Substitutions in a minibinder against glucose-6-phosphate isomerase

This site on glucose-6-phosphate isomerase poses a problem of mixed chemistry. Its strands display aliphatic and aromatic side chains, while nearby loops carry charged ones. A helical binder must fit against the nonpolar surface without leaving polar groups cut off from both water and a partner.

Target sequence: MKKEYEKKTVRKLNDMKDRFKNTKGVRGNPLLYTVYINDFRTYETGLTVIEPGTINKEFYMTKGHRHKKPSREIYIPLSGKGKLLLQGAKAKLISMKKGEVYIIPKNQGHRLINTGNKRFEILTIYSKDTGHDYNFKFKKRVFK

Starting binder, 71 residues: MKEWEKVLEKMKKSNDPDDIIIYVWEFIAILQSKRGGSDEEIKKAIKEIREIAEKHGLSEVVNYVLDYIEL

Structure prediction before any mutation:
């Protein structure tokens, strides 16, 4: 009973090789995750679907970013198993539980990691006018 | 007072659309994690939430998520 989406973002390994510790010996260009997006004017919703797997033992993950303008985001894990990496001055790694609401604090980098053997699905809600700082560097990695 | 009733009361008092959205998701999370109440109480609460969202111009995003979560 999922709603139709208006657009999507697809991330394959070649779109974000620099985010992984080691990509040596990896063949092909595997799909890492897809975000299915609906536009509600001021807000967007994203259904983030992260595939299971690793790149040289590092779990598949979202590209990760911090917002250029301070804003809150809402993350609701729907199925699968994974972690939320939050980083302000220090990095914090949270094991997410299905059906709980996680509010991403203003000015923190955030990244989702699939630590399970099935797709990790997260519903996200955010403000459209915040911008993305993809040059933000995370201090933690999550390996199998 | 049940936890989701407390969230609904905060929602009714709020004038900030950003906070109202957060309260809607808190309400959903409470119900999905095991919070009780009769089906009639929960249906009534959801109707009130849709009305609050409408008053603040949030109907589209709030109704989308309520329908998606199947409450």
């Amino acid at each position: 009973m999922k709603k139709e989406y208006e657009k999507k973002t697809v991330r394959k390994l070649n779109d974000m090789k620099d985010r992984f510790k080691n990509t040596k010996g990896v063949r092909g260009n595997p799909l890492l995750y897809t975000v299915y997006i609906n536009d509600f004017r001021t807000y967007e919703t994203g259904l983030t679907v992260i595939e299971p797997g690793t790149i040289n033992k590092e779990f598949y993950m979202t590209k990760g970013h911090r917002h250029k303008k301070p804003s809150r985001e809402i993350y609701i894990p729907l199925s699968g198993k994974g972690k939320l990496l939050l980083q302000g001055a220090k990095a914090k790694l949270i094991s997410m539980k299905k059906g709980e609401v996680y509010i991403i604090p203003k000015n923190q980098g955030h990244r989702l990691i699939n630590t399970g053997n099935k797709r990790f699905e997260i519903l996200t809600i955010y403000s459209k006018d915040t911008g993305h700082d993809y040059n933000f560097k995370f201090k933690k990695r999550v390996f199998k | 007072m049940k936890e989701w009733e407390k969230v609904l009361e905060k929602m009714k008092k709020s004038n900030d659309p950003d906070d109202i959205i957060i309260y809607v998701w808190e309400f959903i999370a409470i119900l999905q994690s095991k919070r009780g109440g009769s089906d009639e109480e929960i249906k009534k609460a959801i109707k009130e939430i849709r009305e609050i969202a409408e008053k603040h111009g949030l109907s589209e995003v709030v109704n989308y998520v309520l329908d998606y979560i199947e409450l």

All structures and outcomes here are computed predictions, and none comes from an experiment. The binder faces the site with helices 2 and 4. Each variant is made from the running best, initially the starting design, and compared with it. Substituted residues are always the binder's, and the partners they touch are the target's.

In helix 4, L58 rests on target Y43, Y64 on K3, F40 and T45, and Y68 on L78. What does L58->Y + Y64->R + Y68->F do?

Result: Predicted binding is reduced, and the starting design stays. The variant cannot be placed reliably on the target, and no single substitution can be blamed.

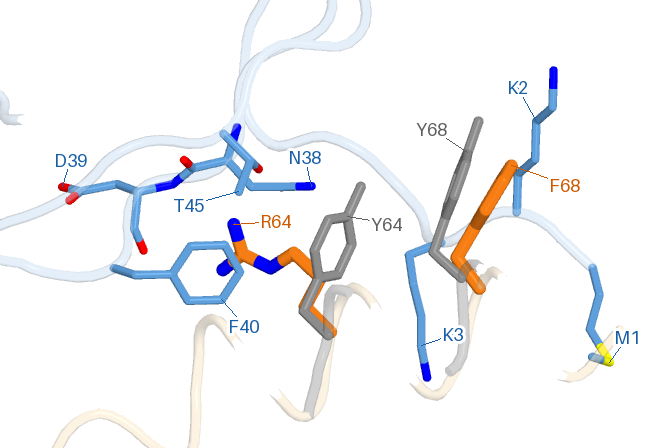
Y64->R and Y68->F overlaid on the earlier pose near target K3, F40 and T45, with old side chains gray, new ones orange and target residues blue. In every panel, a dashed line is a polar contact in that particular model; the text follows the consensus of the predictions, so the two can differ.

Q32 and S33 lie in helix 2 and D67 in helix 4. Q32 grazes target G99, S33 has no lasting partner, and D67 brushes M1. How does Q32->V + S33->G + D67->S fare?

Result: Predicted affinity increases greatly, making this the running best. V32 lies against target L78 and K98, G33 skims G99, and S67 makes no consistent contact. Binder I28 and A29 gain target I76, while binder W25 trades V101 for L123. Valine plausibly suits the leucine and the lysine's hydrocarbon stem, though its share of the gain is not isolated.

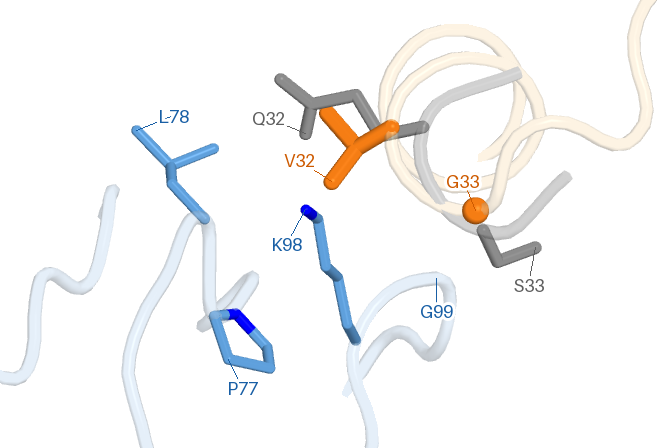
Q32->V and S33->G near target L78, K98 and G99, with the old binder overlaid on the new pose.

L58 now makes only glancing contact with target Y43. What follows from L58->I?

Result: The substitution is predicted to be severely damaging and is dropped. No dependable binding pose emerges. So faint a contact does not explain this, but beta-branched isoleucine may disturb helix 4 or the binder's own packing.

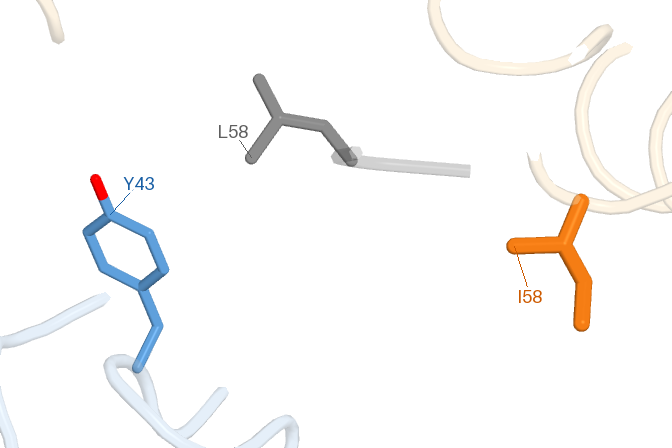
L58->I overlaid on the earlier pose beside target Y43.

E26 in helix 2 brushes target V101, loop residue R35 hydrogen-bonds to the G99 backbone, and V61 in helix 4 sits on F40. What is the effect of E26->L + R35->Q + V61->M?

Result: The predicted effect is strongly negative, and the running best stands. The variant's placement is too uncertain for contacts to reveal a cause.

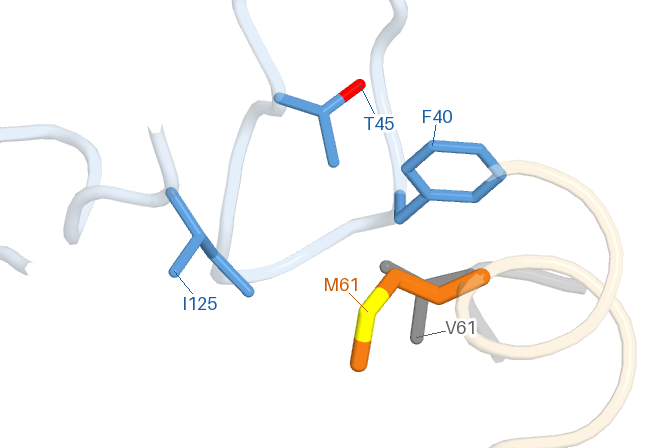
V61->M with target F40, T45 and I125.

Along helix 2, D18 hydrogen-bonds to target Y43 and meets R72 through packing and a backbone hydrogen bond. W25 covers I74, I76, L123 and I125, and V32 touches L78 and K98. How does D18->N + W25->H + V32->Q compare?

Result: It scores far below the running best and is set aside. N18 keeps only the Y43 bond, H25 touches I74, I76 and V101, and Q32 shifts to G99. Binder I28 and A29 lose target I76. More polar side chains at 25 and 32 probably suit this greasy surface poorly, but the three effects cannot be separated.

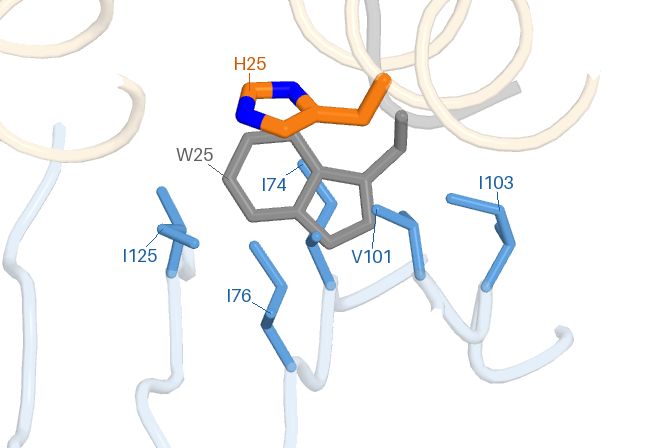
W25->H near target I74, I76 and V101, with the old binder overlaid on the new pose.

Y68 now contacts target K3, L78 and L123. What happens when Y68->F removes its hydroxyl?

Result: Predicted binding is improved, and F68 joins the running best. The ring keeps those partners and adds L47, suggesting that a wholly nonpolar ring fits better among the leucines. The first variant also contained this substitution, so a losing combination can hide a useful member.

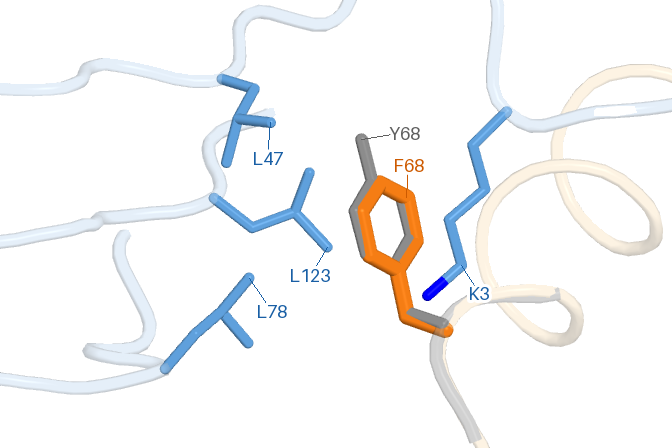
Y68->F with target K3, L47, L78 and L123.

I21 in helix 2 leans on target Y43 and I125. What comes of I21->Q?

Result: Predicted affinity decreases sharply, so I21 stays. Q21 hydrogen-bonds to Y43 but gives up the packing. Binder D18 also loses its bond to Y43, binder D19 its salt bridge to R72, and binder W25 its contact with I76. The isoleucine appears to seat this whole stretch of helix.

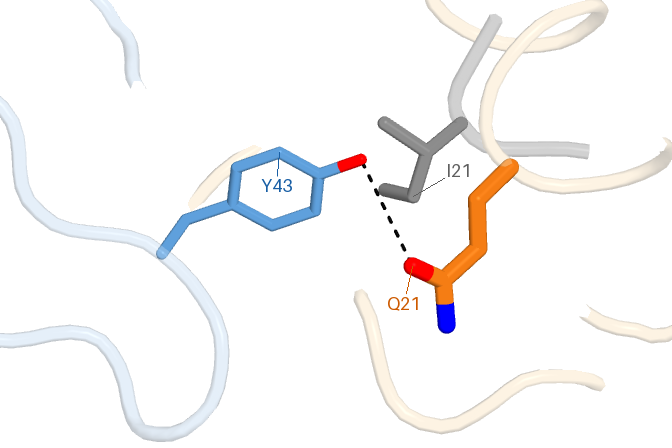
I21->Q beside target Y43, with the old binder overlaid on the new pose.

E26 now rests against target V101. How does E26->N affect the design?

Result: Predicted binding is essentially unchanged, and E26 is retained. N26 only grazes V101, which suggests that neither this contact nor the charge matters much.

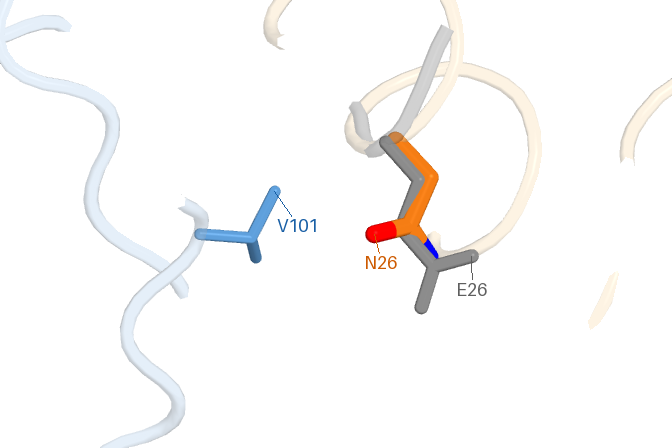
E26->N beside target V101.

F68 nestles among target K3, L47, L78 and L123. What does F68->L bring?

Result: The variant scores below the running best, which keeps F68. L68 reaches only L123, and binder Y64 loses target T45. Being nonpolar seems insufficient here without the ring's breadth.

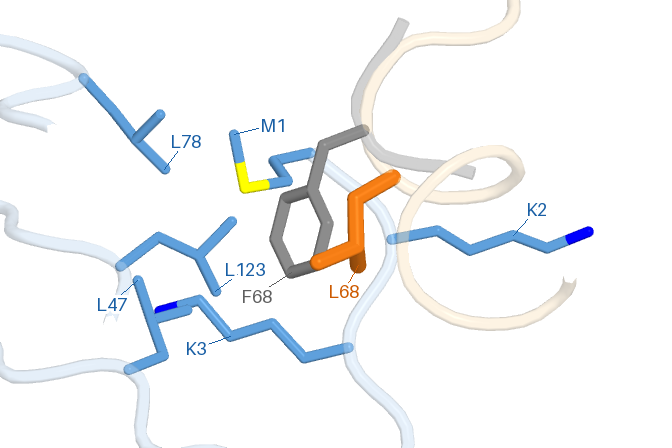
F68->L with target K3, L47, L78 and L123.

D18 hydrogen-bonds to target Y43. How does D18->Y turn out?

Result: The predicted effect is negative, and D18 remains. Y18 lies against Y43 and R72 and bonds to the R72 backbone, but binder D19 loses its salt bridge to that arginine and binder I22 its packing there. The bulky ring may cost its neighbours more than it adds.

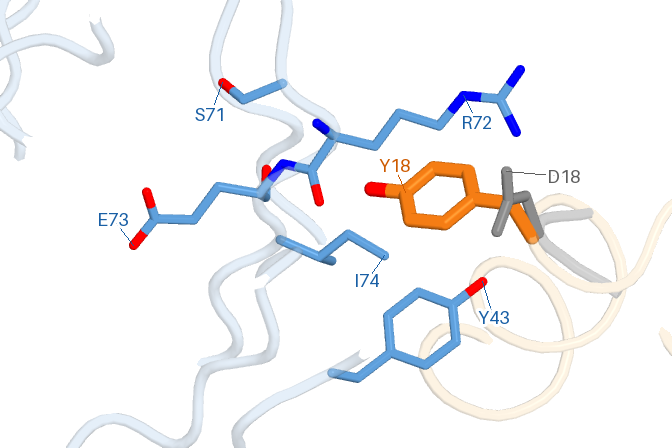
D18->Y with target Y43, R72 and I74.

W25 spans target I74, I76, L123 and I125, all on strands. What does W25->M do?

Result: Predicted binding is greatly improved, and M25 is carried forward. It keeps the same partners, while binder V61 gains target I125. A slimmer, flexible, nonpolar side chain may let both helices settle more snugly, though the contacts hardly explain so large a gain.

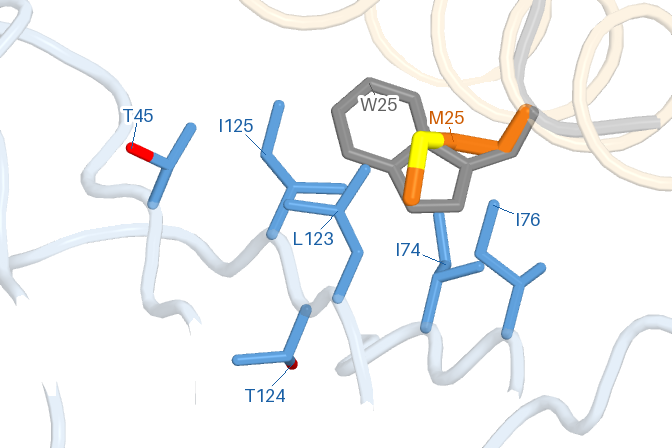
W25->M with target I74, I76, L123 and I125.

Y64 now hydrogen-bonds to target N38 and lies over F40 and T45. Where does Y64->T rank?

Result: It scores below the running best and is not kept. T64 touches the same residues without the hydrogen bond, and binder V65 gains target T45. Threonine probably lacks the reach and broad face of tyrosine.

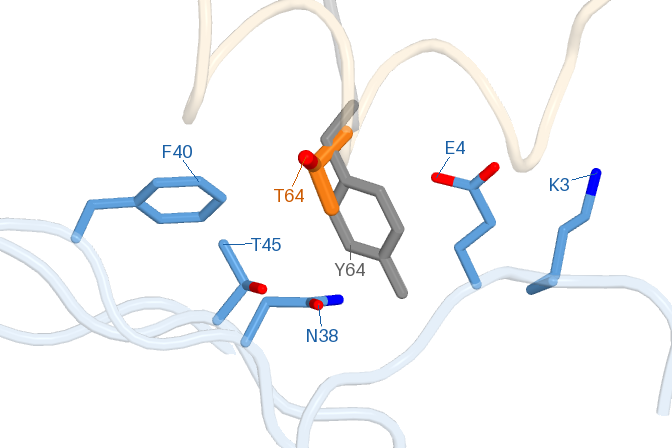
Y64->T with target N38, F40 and T45.

E26 touches target V101, I30 in helix 2 skims G99, and Y64 engages N38, F40 and T45. What about E26->A + I30->V + Y64->E?

Result: Predicted affinity decreases, leaving the running best in place. A26 and V30 make only faint contact, and binder R35 loses its packing on target G99. E64 keeps the tyrosine's partners and adds a salt bridge to K3. Loss of the ring would fit the threonine result, but the other substitutions may contribute.

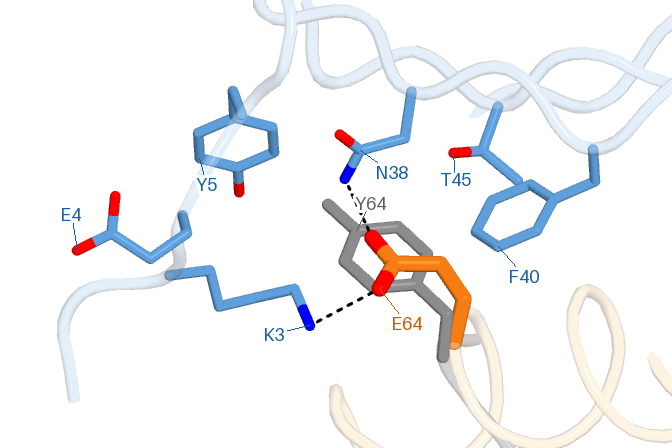
Y64->E with target K3, N38, F40 and T45.

I28 in helix 2 presses on target I76. How does I28->L fare?

Result: It is predicted to be tolerated, with no clear gain, so I28 stays. L28 still meets I76, and either isomer seems adequate, although helix 4 loses contacts with target I125, N38 and L123.

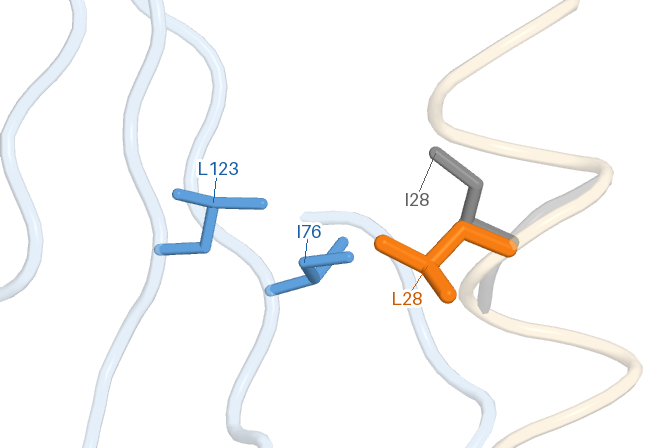
I28->L with target I76 and L123.

V61 sits against target F40 and I125. What follows from V61->Y?

Result: Predicted binding is greatly reduced, and V61 is kept. Y61 adds T45, yet binder D18, I22 and I28 lose their links to target Y43, I103 and I76, respectively. The large ring may wedge helix 2 away from the strands.

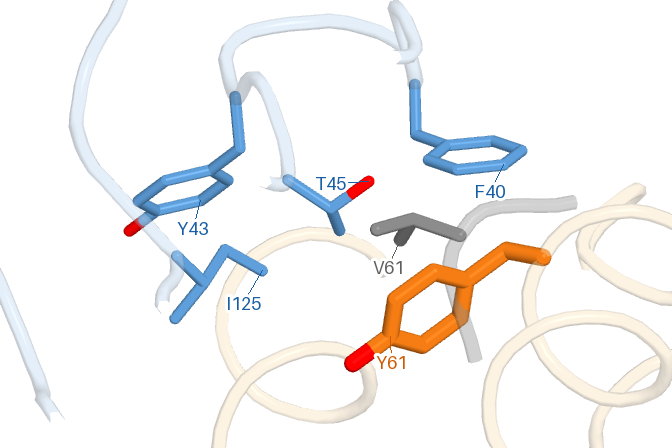
V61->Y with target F40, Y43, T45 and I125.

V65 in helix 4 contacts target L123. What is the effect of V65->E?

Result: The substitution is predicted to be damaging and is discarded. E65 merely brushes I125, while binder I22 loses target I103 and binder V61 loses I125. A carboxylate is probably costly beside these nonpolar residues.

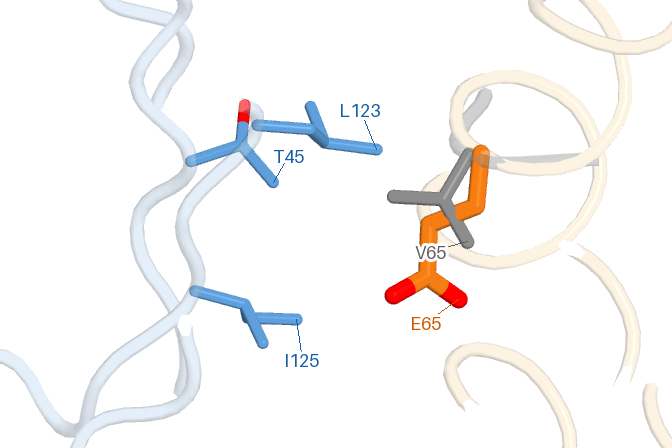
V65->E with target T45, L123 and I125.

E60 in helix 4 lies against target F40. How does E60->D compare?

Result: Predicted binding is about the same, and E60 stays. D60 keeps F40 and forms a salt bridge with R41, which may add little because water competes for both charges.

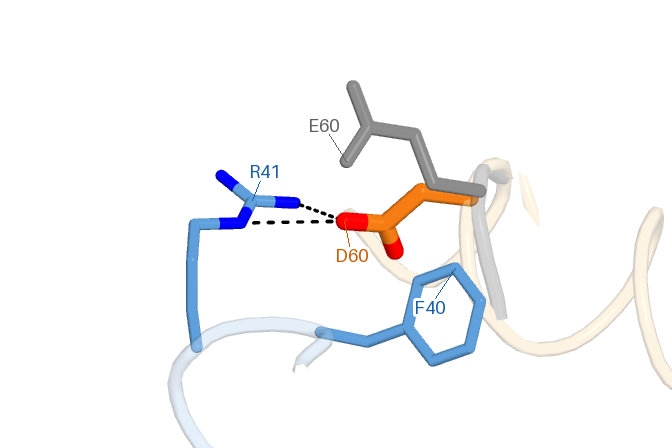
E60->D with target F40 and R41.

The overall best carries W25->M + Q32->V + S33->G + D67->S + Y68->F. It scores far above the starting design, and its interface is predicted with confidence.

Final sequence: MKEWEKVLEKMKKSNDPDDIIIYVMEFIAILVGKRGGSDEEIKKAIKEIREIAEKHGLSEVVNYVLSFIEL

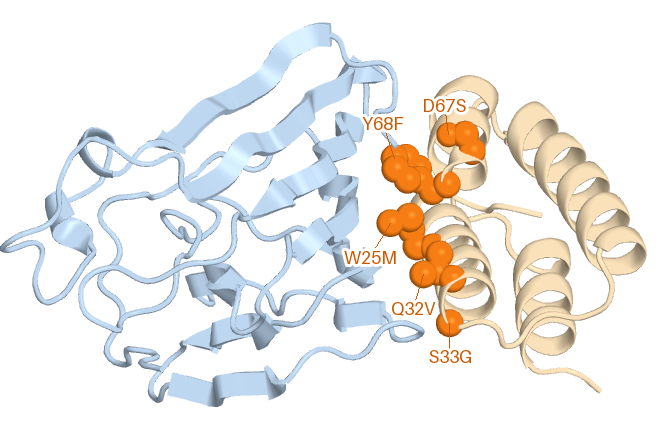
The final complex, with the target pale blue, the binder pale orange and side chains that differ from the start as orange spheres.

The predictions favor a closely fitted nonpolar face over the target's strands. On binder helix 2, that means isoleucine at 21 against target Y43 and I125, methionine rather than tryptophan at 25, and isoleucine or leucine at 28. Valine at 32 is favored as part of a set with G33 and S67. On helix 4, they favor leucine at 58, compact valines at 61 and 65, tyrosine at 64 reaching target N38, and phenylalanine at 68 among the target's leucines.

The preferred models also keep binder D18 bonded to target Y43 and binder D19 paired with target R72, while binder positions 26 and 60 accept modest polar changes. The predictions argue against polar side chains at 21 and 65, bulky rings at 18 and 61, isoleucine at 58, and removing the rings at 64 and 68.